# A helical minibinder on an arthropod DUF7153 protein

The surface covered here joins a strand, the loop that follows it and a neighbouring helical region, and it mixes greasy side chains with positively charged ones. It belongs to a DUF7153 domain-containing protein from Arthropoda, and the sequence shown may be just one domain of that protein. The binder is a 68-residue miniprotein that meets it with two helices.

Target sequence: MCNGAGYEEVASIIKPSLDDPIPNRTGYIISAFRVFPGEDREKLEKNWLTWTGARQVYASLPRHLGLRRLTFHKKLFPDGGITYVLMCECSALVQHVTEALVFVDHLRARCCGYTALYRPVDVF

Starting binder: NKDYTKREERREDRRLSRALDRIERRMRRAERRGDRRAMRRLERQEERLMDEMTEFLQVIQRQQRRQQ

Computed backbone of the complex, before any changes:
Amino acid sequence: MCNGAGYEEVASIIKPSLDDPIPNRTGYIISAFRVFPGEDREKLEKNWLTWTGARQVYASLPRHLGLRRLTFHKKLFPDGGITYVLMCECSALVQHVTEALVFVDHLRARCCGYTALYRPVDVF
Amino acid sequence: NKDYTKREERREDRRLSRALDRIERRMRRAERRGDRRAMRRLERQEERLMDEMTEFLQVIQRQQRRQQ
């Protein structure tokens, strides 16, 4: 889970919200991708929308899950490796976990990363 | 060809999302009936639409960054 420990936010997109009676049941769809550094790093960071699945989430996540924001993060590791993280903040995820899991299964079939659902663990 | 207003952003978001939904439904039907020719055509349509989505999101990303 990306909890901010050493991760740097690289990019974000806030989805326009028109209306929204969605209950405050925020959860996250989080994908992690381990990548070795090299000349491709700049291209990966520039093109994150395509290879992380972010554009599929933006376009296809069921609307009632309430996608609010996509954020893209990176963390450098001592061995020279890099982990990238896509976080998809969904305001109604907790109400629709089964449907979200179905979507995650479809996303996993299209991406070479680890994708999971997370609830906010509060609270401090 | 520059920044979207909030209204234009919502309109384009809806247009692209609805078009992608239609393609995905058609792909599910083609898969159920084993129609490989239709499936290939729909996959190309989906790819073009996803490229449009990428361009839209790149504009939105840059626009939002400037507004921070």
């Amino acid at each position: 889970m990306c909890n901010g420990a050493g991760y740097e936010e690289v990019a974000s997109i806030i989805k326009p919200s028109l209306d929204d009676p969605i209950p405050n049941r925020t959860g996250y769809i989080i994908s992690a991708f381990r990548v070795f550094p090299g000349e491709d790093r700049e291209k990966l960071e520039k093109n994150w929308l395509t290879w992380t699945g972010a554009r599929q989430v933006y376009a296809s996540l069921p609307r009632h899950l309430g996608l609010r924001r996509l954020t893209f993060h990176k963390k450098l590791f001592p061995d020279g490796g890099i982990t990238y993280v896509l976080m998809c903040e969904c305001s109604a995820l907790v109400q629709h976990v089964t449907e979200a899991l179905v979507f995650v299964d479809h996303l996993r079939a299209r991406c070479c990363g680890y994708t999971a659902l997370y609830r906010p663990v509060d609270v401090f | 060809n520059k920044d979207y207003t909030k209204r234009e952003e919502r309109r384009e978001d809806r247009r692209l999302s609805r078009a992608l939904d239609r393609i995905e439904r058609r792909m599910r039907r083609a898969e159920r009936r084993g129609d490989r020719r239709a499936m290939r055509r729909l996959e190309r349509q989906e790819e073009r639409l996803m490229d449009e989505m990428t361009e839209f999101l790149q504009v939105i990303q840059r626009q939002q960054r400037r507004q921070q």

All structures and binding outcomes here are computational estimates, and none has been measured. Each step adds mutations to the template, meaning the best design so far, and is compared with it. Because the mutations arrive in groups, an outcome belongs to the whole group.

## The target strand and the edges of the site

Step 1 makes E9Q/Q61M, and predicted affinity falls sharply. In the template, binder Glu9 rests on target Pro16, while Gln61, on the binder's second helix, lies against target Ile13 and Trp48 and hydrogen-bonds to the latter. The variant docks differently: its Gln9 bonds to target Tyr58 and Arg63, and its Met61 meets target Ile13, Ile14 and Leu67 through Arg69. New contacts need not mean progress when the whole binder has moved. The starting design remains the template.

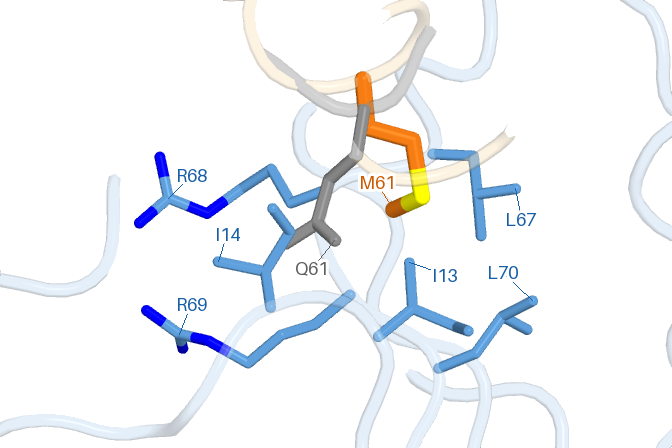
Q61M in superimposed designs, with the old side chain gray, the new one orange, and target residues including Ile13, Ile14 and Leu67 blue. Only one of the repeated predictions is pictured each time, with dashes for its possible hydrogen bonds; some don't hold up in repeat predictions, and the text doesn't count them.

Step 2, R14L/M50I/Q64V, brings a large predicted loss, and no reliable binding arrangement emerges. Binder Arg14 has no steady partner in the template, but binder Met50 covers target Arg55 and Gln56, with a backbone hydrogen bond to Arg55, and binder Gln64 bonds to the backbone of target Ile14. Valine's side chain cannot make that bond, although with no trustworthy structure the cause stays open.

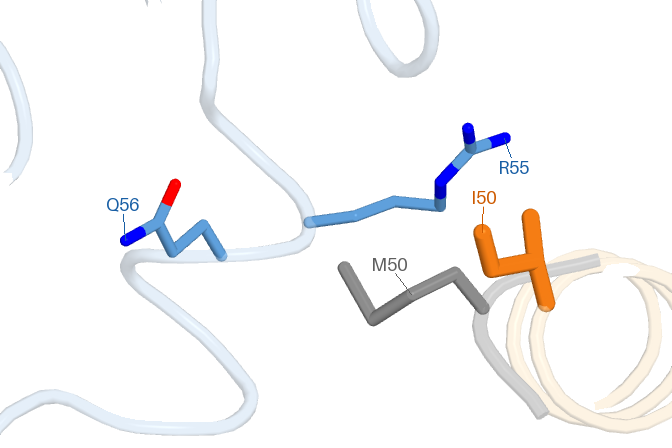
M50I beside target Arg55 and Gln56.

With E9M/E24P/Q64S in step 3, predicted affinity is essentially unchanged, so the template stays. Binder Met9 sits on target Pro16 as the glutamate does. Binder Pro24 gives up a hydrogen bond to target Ser60, and the short Ser64 loses hold of target Ile14. Meanwhile, binder Asp13 gains a salt bridge to target Lys15, and binder Gln61 reaches target Ala11. The lost contacts may be dispensable, or these gains may offset them.

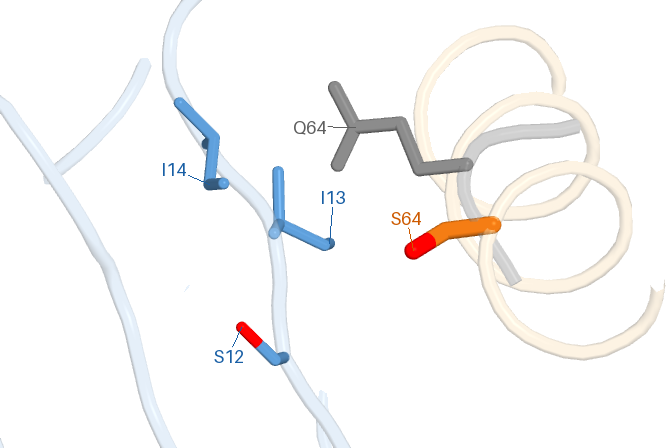
Q64S next to target Ser12, Ile13 and Ile14.

The pair in step 4, S17N/E24Y, is expected to hurt. On the first helix, binder Ser17 only grazes target Ala59 and Arg63, and asparagine adds equally faint contact with target Lys15 and Tyr58. Binder Tyr24 hydrogen-bonds to target Gln56 in place of Ser60, and the bridge from binder Asp13 to target Lys15 appears again. These contacts do not explain the decline.

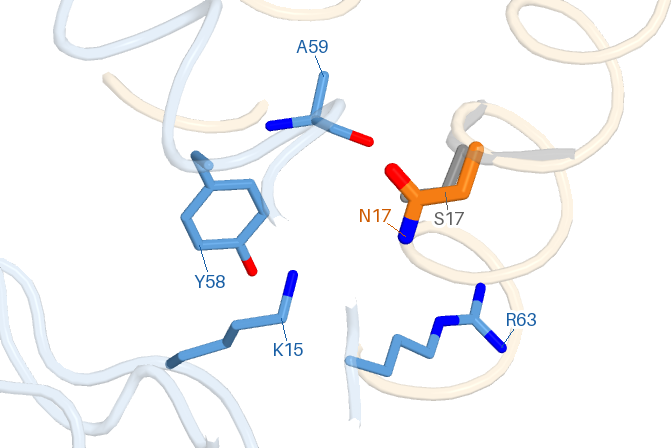
S17N among target Lys15, Tyr58, Ala59 and Arg63.

Step 5 tries D13L/Q61V/Q64A, and predicted affinity drops steeply, with no dependable placement of the binder. The template's Asp13, Gln61 and Gln64 hydrogen-bond to target Tyr58, Trp48 and the Ile14 backbone, respectively, and none of the new side chains can do so. Stripping polar anchors from both helices at once may leave too little to fix the binder's orientation.

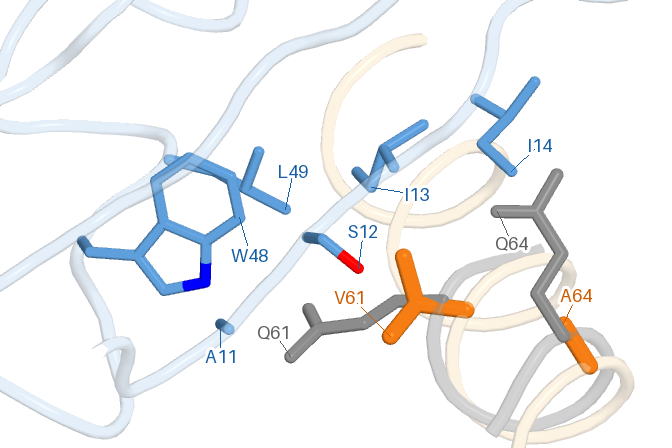
Q61V and Q64A, overlaid on the template near target Ile13, Ile14, Trp48 and Leu49.

## Target Arg110 and the strand

Step 6 introduces E9K/E46R, for a large predicted loss. Binder Lys9 still lies on target Pro16, but the salt bridge from binder Glu46 to target Arg110 gives way to two arginines close together. Binder Gln64 also stops packing on target Ile14, though binder Asp13 picks up target Lys15. Repulsion is a plausible cause, since both mutations turn a negative charge positive near a basic surface.

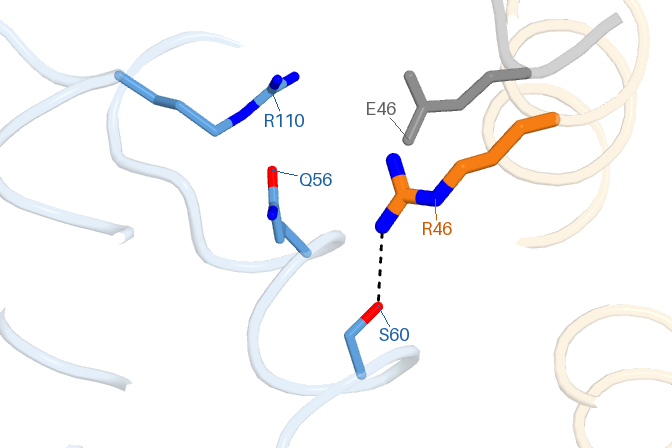
E46R with target Gln56, Ser60 and Arg110.

In step 7, R14T/Q61Y lowers predicted affinity. Binder Thr14 merely brushes target Arg63, which gains a salt bridge from binder Asp13. Binder Tyr61 lies on target Ala11 and Ile13 but lacks the glutamine's contact with Trp48, and binder Leu57 loses target Ile13. The ring may be too bulky here, disturbing the packing one helical turn away.

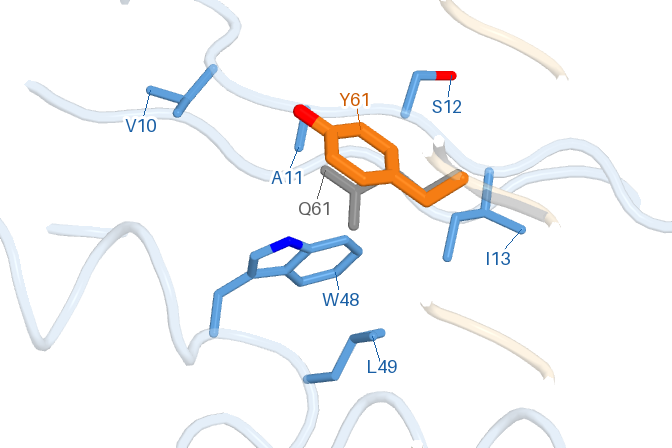
Q61Y near target Ala11, Ile13, Trp48 and Leu49.

Step 8 makes the conservative swaps Q64N/R65K, and they are expected to hurt. Binder Lys65 skims target Val10, as the arginine does. Binder Asn64, one carbon shorter than glutamine, loses both its bond and its packing with target Ile14 and only grazes Ser12. Reach may matter, but serine loses the same contacts in step 3 without a net penalty, so this is at most a partial explanation.

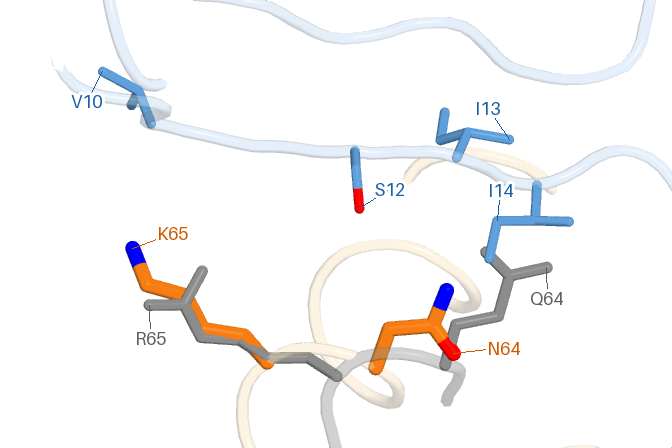
Q64N and R65K along target Val10, Ser12, Ile13 and Ile14.

## The patch around target Ile13, Arg55 and Tyr58

Step 9 is F56S/L57F, and predicted affinity plunges, leaving no credible docked structure. In the template, binder Phe56 leans on target Tyr58, while binder Leu57 nestles among target Ile13, Leu49, Arg55 and Tyr58. Serine removes an aromatic contact, and phenylalanine puts a broad, rigid ring where a branched chain fits. Either could unsettle the centre of the interface.

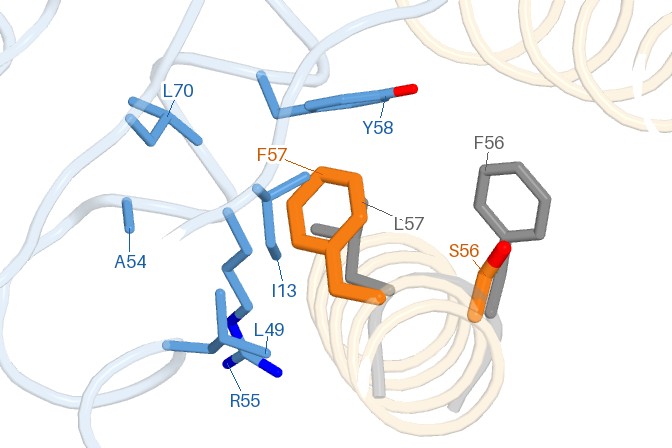
F56S and L57F, overlaid on the template near target Ile13, Leu49, Arg55 and Tyr58.

Step 10, M50D/I60L, yields a predicted gain. Binder Ile60 has only glancing contact with target Ile13, whereas leucine, which branches farther from the backbone, packs against it. Binder Asp50 stays on target Arg55 but drops methionine's backbone bond and its contact with target Gln56. Arg55 also gains packing from binder Met53 and loses its salt bridge to binder Asp51. Closer hydrophobic packing may explain the gain, and aspartate's charge may suit the nearby arginine, though no salt bridge between them is seen. This variant becomes the template.

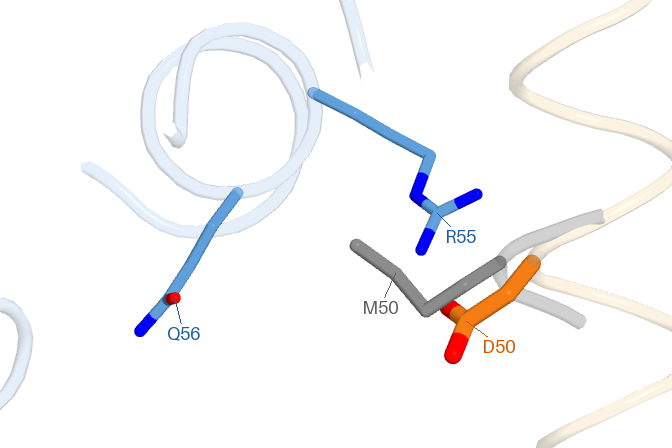
M50D beside target Arg55 and Gln56.

Step 11 applies L57F/R65M, at a heavy cost in predicted affinity, and the binder has no well-defined position. In the current template, binder Arg65 hydrogen-bonds to the backbone of target Val10, which methionine's side chain cannot do. Binder Leu57 again yields its place between target Ile13, Leu49, Arg55 and Tyr58 to a ring. Since binder Phe56 is intact this time, suspicion of L57F grows.

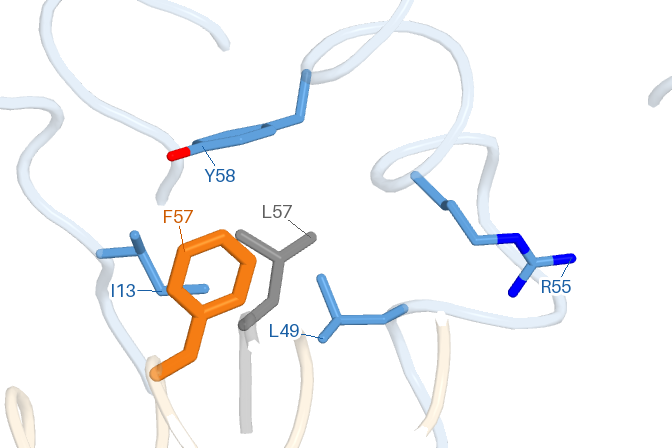
L57F among target Ile13, Leu49, Arg55 and Tyr58.

With E24H/Q61I/R66E in step 12, predicted affinity rises. Binder Ile61 gives up the hydrogen bond to target Trp48 but packs on Ile13, Trp48 and now Leu49. Binder His24 lightly touches target Ser60, where the template's glutamate no longer holds steady, and binder position 66 has no lasting contact before or after. Binder Asp50 gains a backbone bond to target Arg55, while binder Arg65 loses its bond to target Val10.

Isoleucine's fit to this greasy patch is the likeliest explanation, although Glu66 also makes the binder less positive. The result suggests that the bond to target Trp48 is replaceable, so its loss alone probably does not explain steps 1, 5 and 7. All three mutations enter the template.

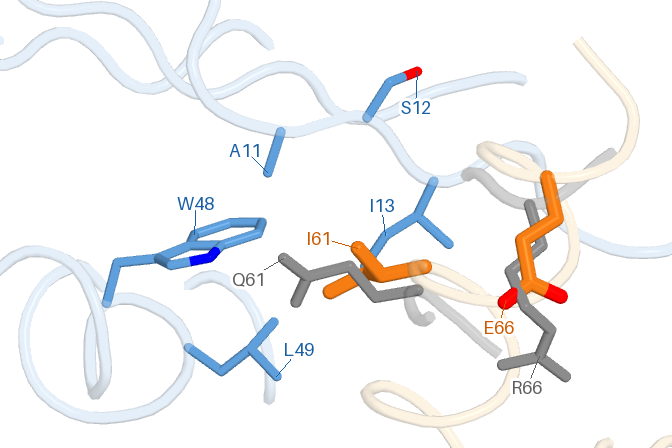
Q61I and R66E, with target Ile13, Trp48 and Leu49.

Step 13, D21E/D50N/L57E, is expected to hurt badly, and no convincing complex forms. In the template, binder Asp21 just grazes target Ala59, and binder Asp50 holds target Arg55 through packing and a backbone bond. The most drastic change is at binder position 57, where glutamate would press a charge against target Ile13 and Leu49. Arg55 is close by, but probably cannot repay the cost of removing that charge from water.

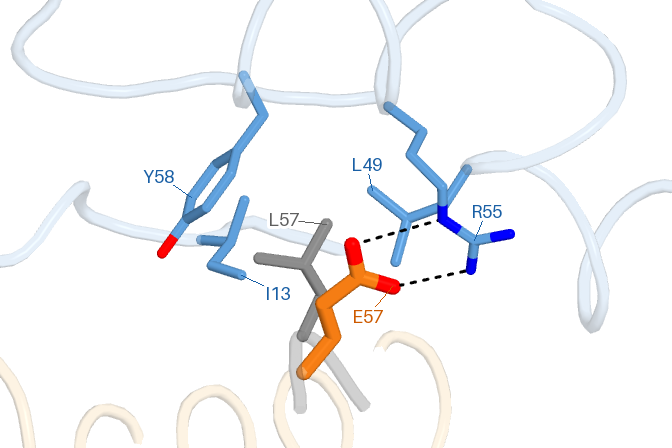
L57E facing target Ile13, Leu49, Arg55 and Tyr58.

T54D/L57F, in step 14, gives a large predicted loss and no reliable binding mode. Binder Thr54 hydrogen-bonds to target Arg55 in the template, and aspartate could in principle pair with that arginine. However, phenylalanine again displaces binder Leu57 from its pocket. L57F has now accompanied the same outcome with three different partners, which points to a poor fit for the ring and leaves T54D hard to judge.

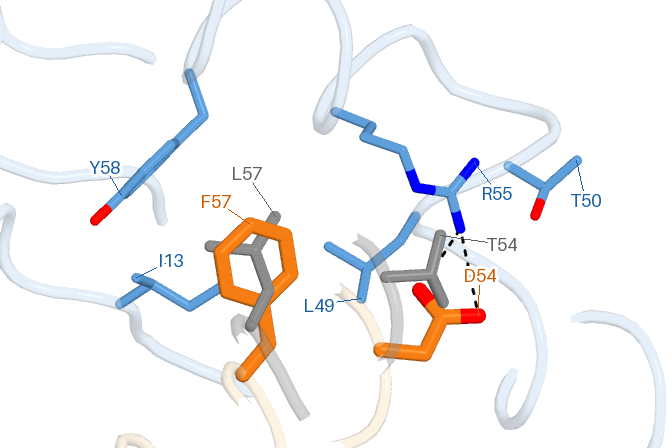
T54D and L57F near target Ile13, Leu49, Arg55 and Tyr58.

## From the strand to target Pro16 and Ala59

Step 15 makes L20Y/R65W, and predicted affinity falls a long way. The template's Leu20 lightly touches target Ala59, and its Arg65 skims target Val10 and Ala11. The variant binds in another orientation, with its Tyr20 grazing target Thr50 and its Trp65 spread over target Ile13 through Pro16, Leu67 and Arg68, bonding to the Leu67 backbone. The large indole may favor a competing patch, drawing the binder toward the region seen in step 1.

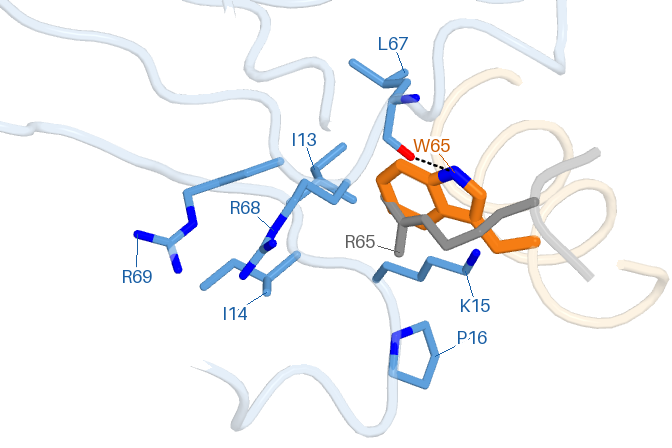
R65W in superimposed designs, with target Ile13, Ile14, Lys15, Pro16, Leu67 and Arg68.

For step 16, L57P/R65H, the predicted loss is severe, and the binder's placement is uncertain. Binder Arg65 has only faint contact with target Val10 and Ala11 to lose, which makes proline the stronger suspect. It cannot reach into the pocket at target Ile13 and Leu49 as binder Leu57 does, and it lacks the backbone NH that a regular helix needs.

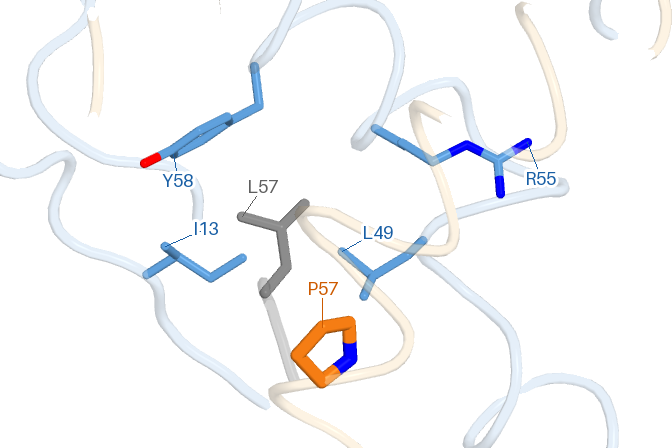
L57P, overlaid on the template near target Ile13, Leu49, Arg55 and Tyr58.

Step 17 introduces E9L/L20F, which is expected to help. Binder Leu9 keeps the contact with target Pro16, now offering the nonpolar ring a nonpolar partner. Binder Phe20 packs on target Ala59, which leucine hardly reaches, and binder Leu60 adds target Tyr58. Both mutations plausibly improve hydrophobic contact, and both are kept. The result also suggests that a ring at binder position 20 is not in itself the trouble in step 15.

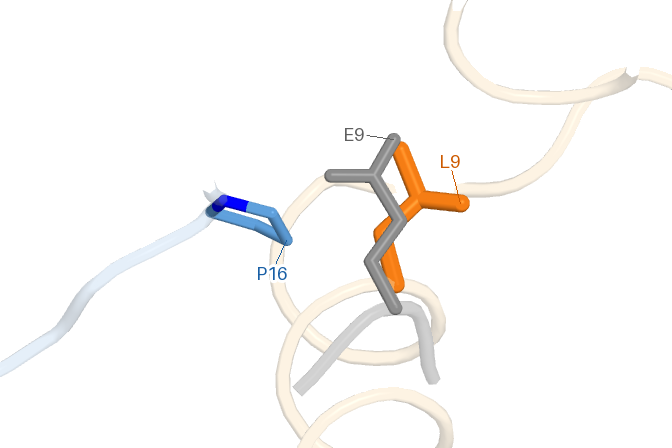
E9L against target Pro16.

## The interface as a whole

The best design is the one from step 17, carrying E9L/L20F/E24H/M50D/I60L/Q61I/R66E. Its interface is confidently modelled, and its predicted gain over the starting binder is large.

Final binder: NKDYTKRELRREDRRLSRAFDRIHRRMRRAERRGDRRAMRRLERQEERLDDEMTEFLQVLIRQQREQQ

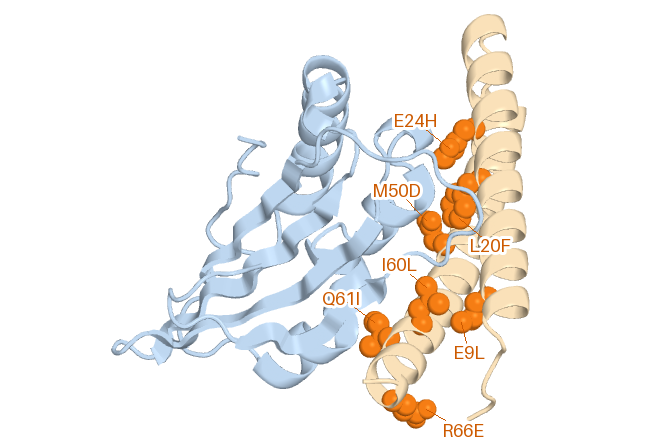
The final complex, with the target pale blue, the binder pale orange and side chains that differ from the start as orange spheres.

The predictions favor an aliphatic core on the binder's second helix, with Leu57, Leu60 and Ile61 together covering target Ile13, Trp48, Leu49 and Tyr58. Binder Met53 and Phe56 add packing on target Tyr58. On the first helix, they favor nonpolar side chains at the edges: Leu9 on target Pro16 and Phe20 on target Ala59.

Around that core, the preferred design places polar and acidic side chains. Binder Asp13 pairs with target Lys15 and Tyr58, binder Ser17 and Asp21 with target Arg63, and binder Asp50 and Thr54 with target Arg55. Binder Gln64 and Arg65 are long enough to hydrogen-bond to the target strand's backbone, while binder positions 24 and 66 contribute little direct contact.

The predictions argue most consistently against an aromatic ring, a charge or a proline at binder position 57. More tentatively, they disfavor tyrosine or methionine at binder position 61, tryptophan at 65, positive charge facing target Arg110, and removing several polar anchors at once. No mutation is tested alone, so each preference is an inference from the combinations tried.